# Side-chain changes in a minibinder for a FadR/GntR family regulator

The target is a FadR/GntR family transcriptional regulator from an unclassified Actinomadura, possibly a single domain of it.

Target sequence: MGAVDERKGGALFGPARPKRAVDQIVDQIEGLLRAGVLRPGDRLPSERVLAEQFDVSRNTVREALRILEFTGVLVLRRGSSGGAFIARDGQDSVVAGMVRALGAGAFGRADLARAQDMIAAIDTANPVLRVFSRALEELGETTGRSGARPGRGAA

Starting binder: SSSSLSAAELERLMRLMSVLMRMMGVYVPYRVDRIIENRKKDDDDDDDDDDDDEDDEEEEERERRELMRLYYRYAKRPLLDALSQ

The predicted pose of the binder on its target:
């Protein structure tokens, strides 16, 4: 599963650029996780094998794995028995850490609401912004317990 | 609602981006520190591959810088794309 669609026509595919290749790798791994093909605790193929399968440099694979590590989708371990492993907690611990860090950061309720609105308006496919969105919702719920943060979708 | 960006919407977007970038400035260093710390705890000490501590510290600091740079760059991409319209 490496390309956009099943649609193939001689020139529909070519070598991926590093930036777009990184996004495609991230999307594929997350998609396999949502489909249940990858499961918590699973070990991914090596960087060399992934680079061969995606037809990209090893550095491109490494960047993609680092992004997935940042968002809590996987854990990278070093050492002779290292590798990339699907995280057992999913992203909950990363979201909780972000809530904790941002809650200490002296952001007001209006700042939080505006950041959430921006993320919703721009690109919810970005995995970093999705984690931010979850954390901002939790912060908003904490501050909005007595008054609903939003039901405004209304208007 | 999908309307094209007016001048007022652009200014609002710029203010929102400023807030988001401040939040990333708080969270990214925290997350990088947790990632690096977690690897040290994860028993990356293999007996047959034990190096001296100075090389580990230098390599750790280099990795920290690389992760910071990667995560800021990646997180900013959707924001920059939105601004370039």

All structures and binding effects described here were computed, not measured.

## Round 1: M17A and Y30S

In the binder's first helix, M17 had no steady target contact, while Y30 lay against target G97. Shrinking both brought a large predicted loss, with no reliable docking. Serine may leave the surface over the glycine uncovered, though M17A could also have contributed.

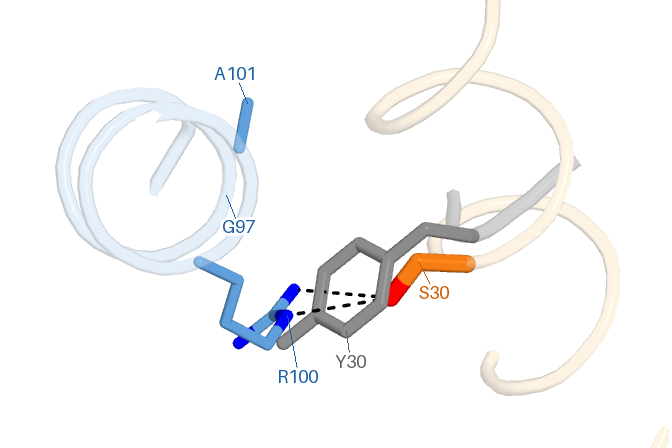
Y30S near target G97, R100 and A101, with the old side chain gray, the new orange and target residues blue. Here and below, any dashes link polar atoms that lie close in one sampled model; the discussion ignores those that don't recur across predictions.

## Round 2: M23I and E63Q

Binder M23 nestled among target L102, F107, L112, A115, F132 and L136; binder E63, in the second helix, paired with target R66 and R78. The changes were predicted to diminish binding sharply, and the model could not place the binder. Branched isoleucine may fit a methionine's pocket poorly, and neutral glutamine cannot form salt bridges.

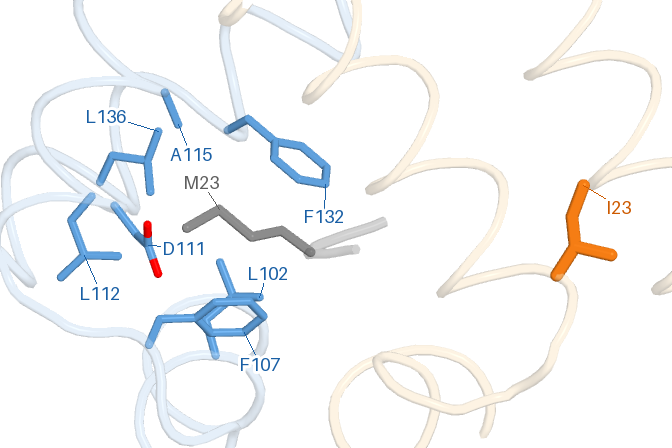
M23I, overlaid on the parent's pose, among target L102, F107, L112 and F132.

## Round 3: Y27F and R39D

Binder Y27 touched target F70 and M98. Binder R39 formed a salt bridge with target E69, close to the positive R66 and R78. The result was a heavy predicted loss without a trustworthy pose. Aspartate might repel E69, but the loss of tyrosine's hydroxyl was not tested separately.

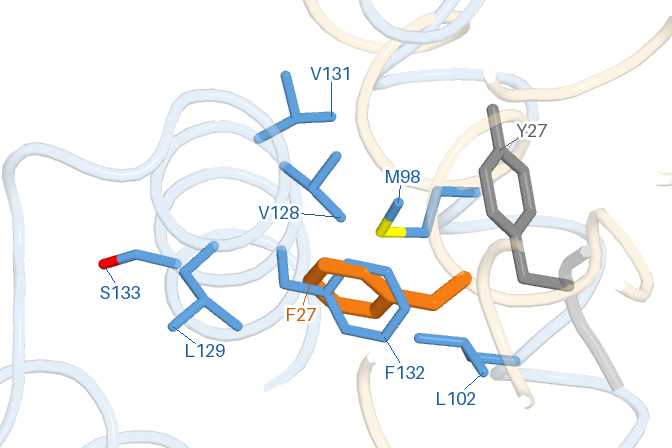
Y27F, overlaid on the parent's pose, near target M98, L102 and F132.

## Round 4: L16Q and Y27M

Binder L16 rested on target M118, and Y27 on target F70 and M98. This pair was predicted to boost binding and became the parent. Q16 kept M118, while M27 gave up F70 to contact M98, L102 and F132. Flexible methionine may suit that hydrophobic patch better than a rigid ring, although neither change can be credited alone. Elsewhere, binder V19 gained target R114 and A115, and binder L13 lost target I122.

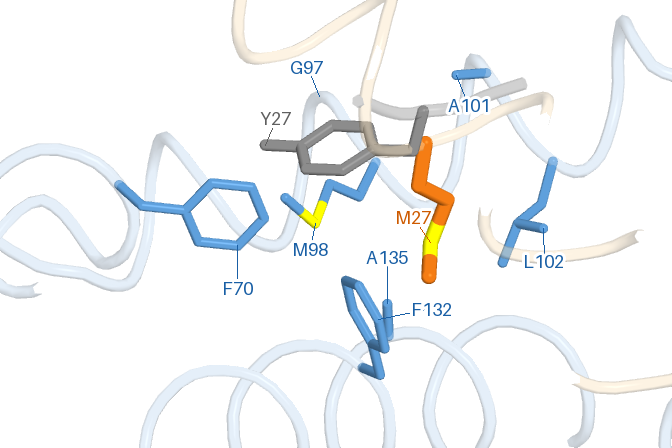
Y27M beside target F70, M98, L102 and F132.

## Round 5: L70G and Y71S

Binder L70 covered target E63, R66 and I67. Binder Y71 leaned on target R66, I67 and F70 and hydrogen-bonded to R66's backbone. Replacing them was expected to hurt badly, and no dependable pose emerged. The small residues probably stripped away packing, and glycine may also have loosened the second helix.

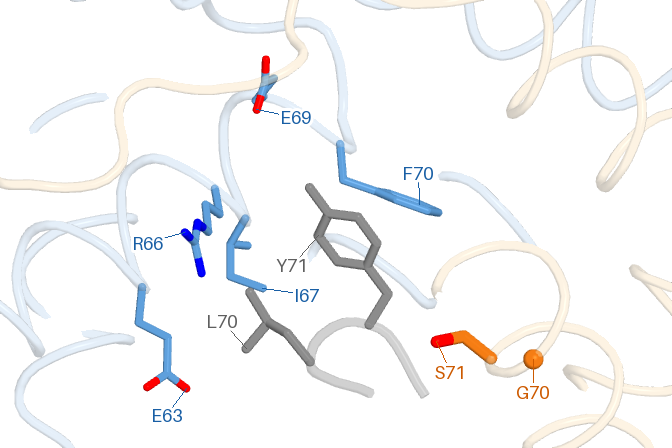
L70G and Y71S, overlaid on the parent's pose, facing target E63, R66, I67 and F70.

## Round 6: R31K and Y74K

Binder R31 hydrogen-bonded to the backbone of target E69 and F70 and touched F70, V94 and M98. Binder Y74 hydrogen-bonded to target D23 and lay against I67 and N126 through V128. A steep predicted loss followed, leaving the binder's placement uncertain. Lysine likely reproduces neither arginine's spread of hydrogen-bond donors nor tyrosine's flat face.

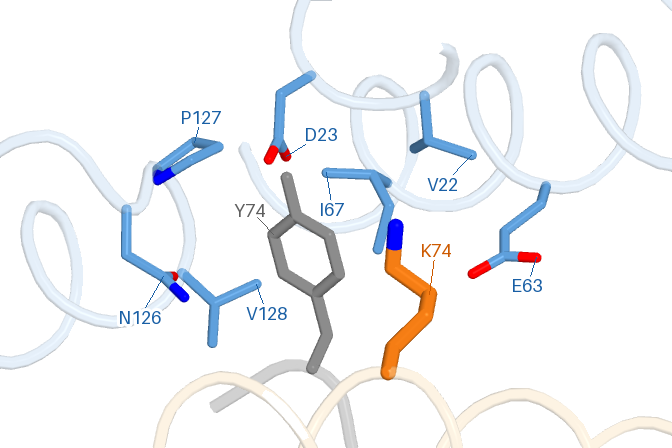
Y74K, overlaid on the parent's pose, near target D23, I67, P127 and V128.

## Round 7: V28I and D81E

Binder V28 only grazed target F70 and F132, and binder D81 paired with target R20. Lengthening both gave a predicted gain, and the changes were carried forward. I28 now pressed against both phenylalanines, while E81 switched its salt bridge to target K19. Extra reach may have helped at either site. Binder L20 also picked up target A115 and I119.

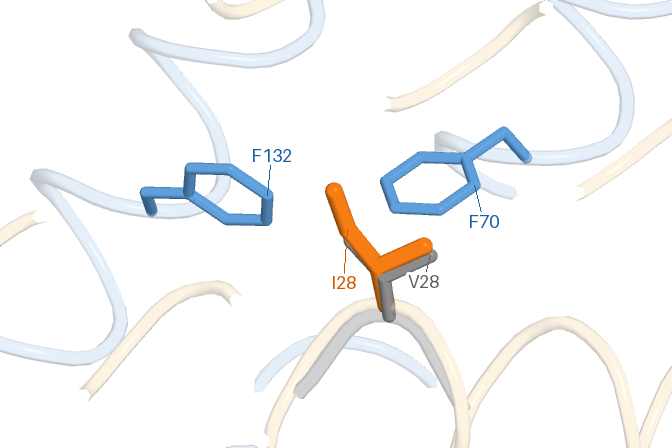
V28I beside target F70 and F132.

## Round 8: E59R and A82V

In the second helix, binder E59 had no lasting target contact and A82 brushed target I122. Predicted binding was essentially unchanged, so the parent stayed. V82 packed against target M118 and I122, but R59 sat near the like-charged target R78. The effects may have cancelled, or both may have been small.

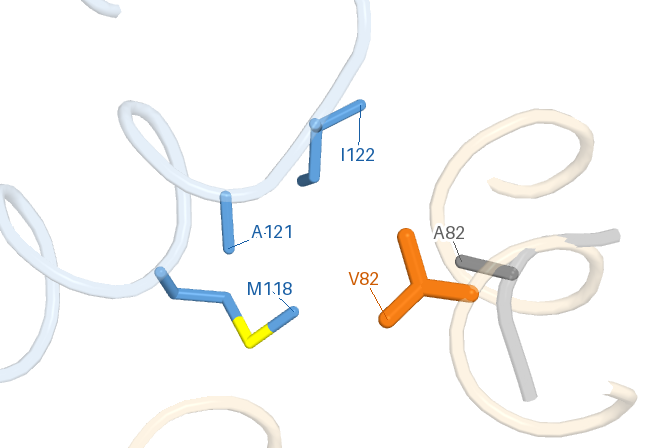
A82V beside target M118, A121 and I122.

## Round 9: M24L and M27A

Binder M24 touched target F132, and M27 touched target M98, L102 and F132. The changes made little predicted difference and were not kept. L24 added target L129, while A27 retained M98 and F132 but lost L102. Position 27 apparently did not need a long side chain, at least with leucine at 24.

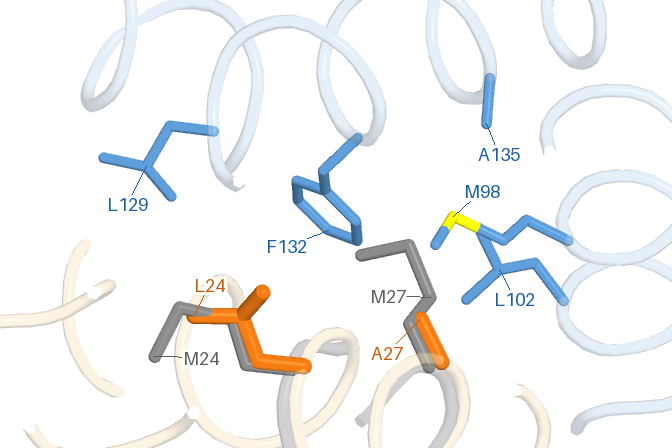
M24L and M27A near target M98, L102, L129 and F132.

## Round 10: R22N and D42Y

Binder R22 lay on target F107, and binder D42 on target R77. Predicted binding stayed about level, and the parent was retained. N22 and Y42 kept those same partners, suggesting that neither position depended strongly on charge.

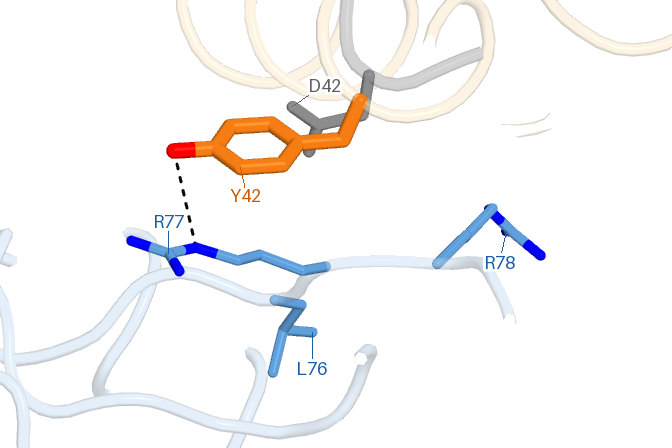
D42Y beside target L76, R77 and R78.

## Round 11: M27Y and R31F

Binder M27 contacted target M98, L102 and F132, while R31 bonded to the backbone of target E69 and F70. The two aromatics were predicted to diminish binding greatly. Y27 returned to F70 and M98; F31 touched E69 and F70 without the hydrogen bonds. Losing those bonds plausibly mattered, though this variant also undid a change from round 4.

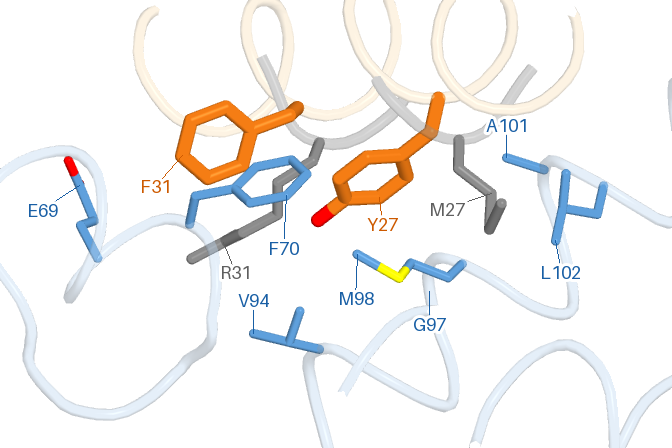
M27Y and R31F near target E69, F70, M98 and L102.

## Round 12: L67I and R73Q

Binder L67 rested on target R66, and binder R73 formed a salt bridge with target E63. Together the changes produced a large predicted loss. I67 still touched R66, whereas Q73 had no steady partner. The missing salt bridge is the likelier cause, although isoleucine also favors helices less than leucine does.

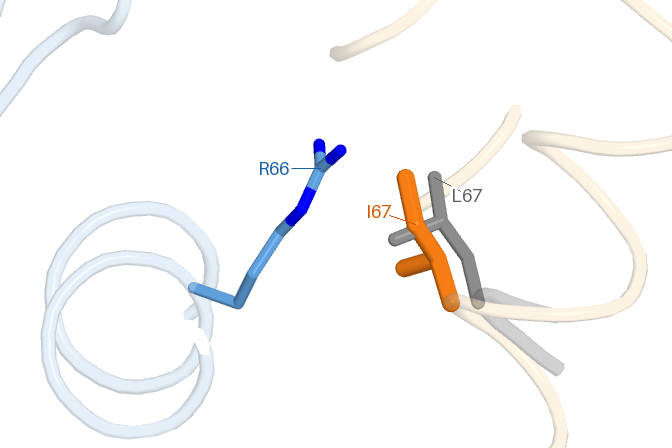
L67I beside target R66.

## Round 13: Q16E and I28V

Binder Q16 touched target R114 and M118, and I28 touched target F70 and F132. This combination was expected to hurt severely and yielded no convincing pose. Earlier parents had docked with V28, which casts suspicion on glutamate, perhaps repelled by target D117. With positive R114 also nearby, however, the contacts offer no clear explanation.

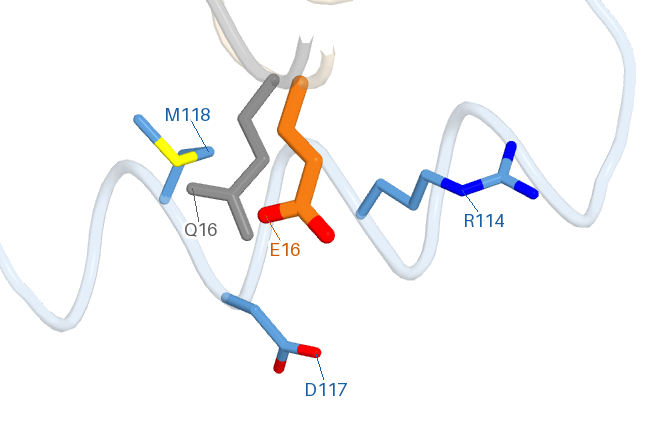
Q16E near target R114, D117 and M118.

## Round 14: L20A and R31F

Binder L20 packed against target A115, M118 and I119, and R31 held the backbone of target E69 and F70. The predicted loss was substantial. A20 only skimmed target M118 and F132, while F31 contacted F70, V94, G97 and M98 without hydrogen bonding. Every replacement of R31 had accompanied a large predicted loss, suggesting that its bonds mattered, but each came with a second change.

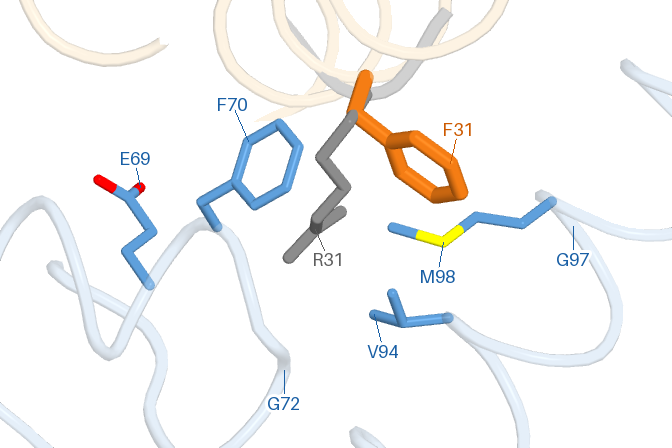
R31F near target E69, F70, V94 and M98.

## Round 15: I28Y and R77Y

Binder I28 sat against target F70 and F132. Binder R77 paired with target D23 while lying against the like-charged K19. Introducing tyrosines was predicted to diminish binding drastically, and docking became unreliable. A ring at 28 may have crowded the phenylalanines, and Y77 could not preserve the salt bridge.

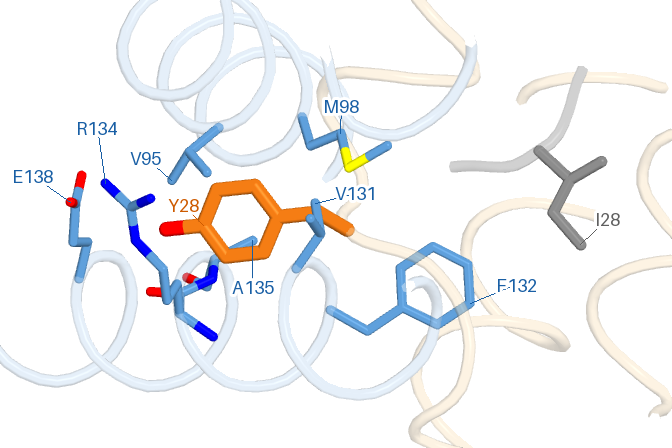
I28Y, overlaid on the parent's pose, near target M98, V131, F132 and A135.

## Round 16: I35T and R77F

Binder I35 packed against target E69, and binder R77 was paired with target D23. The outcome was a major predicted loss with no credible pose. As in round 15, the D23 salt bridge was removed, a possible shared cause, though the smaller, polar threonine may also have cost packing.

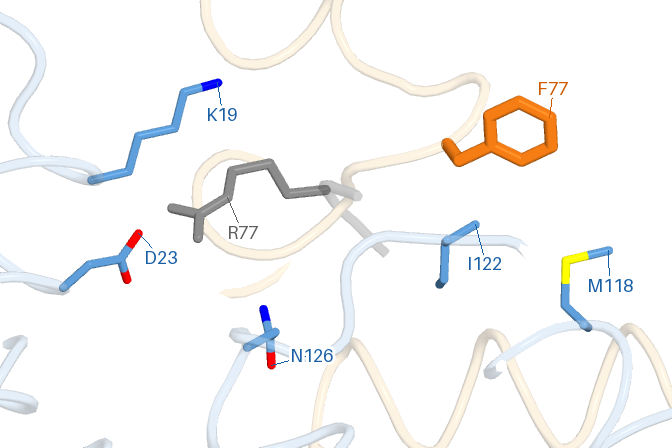
R77F, overlaid on the parent's pose, near target K19, D23 and N126.

## The resulting design

The best design came from round 7 and carried L16Q, Y27M, V28I and D81E. It had a confidently modelled interface and a predicted gain over the start.

Final binder: SSSSLSAAELERLMRQMSVLMRMMGVMIPYRVDRIIENRKKDDDDDDDDDDDDEDDEEEEERERRELMRLYYRYAKRPLLEALSQ

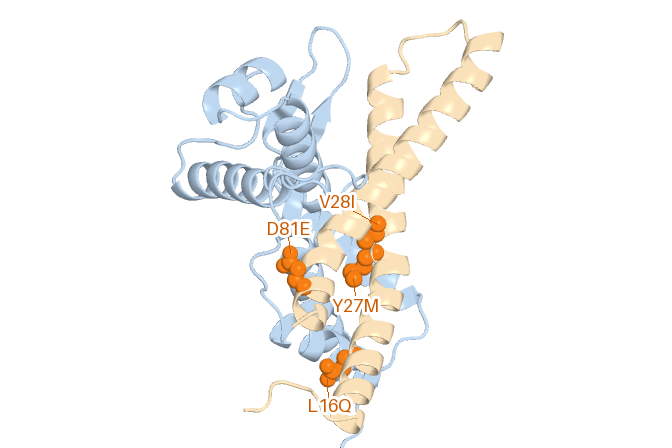
The final complex, with the target pale blue, the binder pale orange and side chains differing from the start as orange spheres.

## What the predictions favor for this target

Because changes came in pairs, these preferences are inferences. On the binder's first helix, the predictions favor hydrophobic side chains: leucine at 20 against target M118 and I119, methionine at 23 among L102, F107 and L112, and isoleucine at 28 against F70 and F132. They also favor neutral glutamine at 16, methionine at 27, tyrosine at 30 and an arginine at 31 that can bond to the target backbone.

On the second helix, they favor the bulk of binder L70, Y71 and Y74 around target I67. Complementary charges surround this packing: binder E63 with target R66 and R78, binder R73 with target E63, binder R77 with target D23, and binder E81 with target K19.

Binder positions 22, 24, 42, 59 and 82 appear more tolerant, and 27 accepted alanine alongside L24. The predictions argue against shrinking the main packing residues, placing a large ring at 28, introducing acids at 16 or 39, or giving up the arginines at 31, 73 and 77.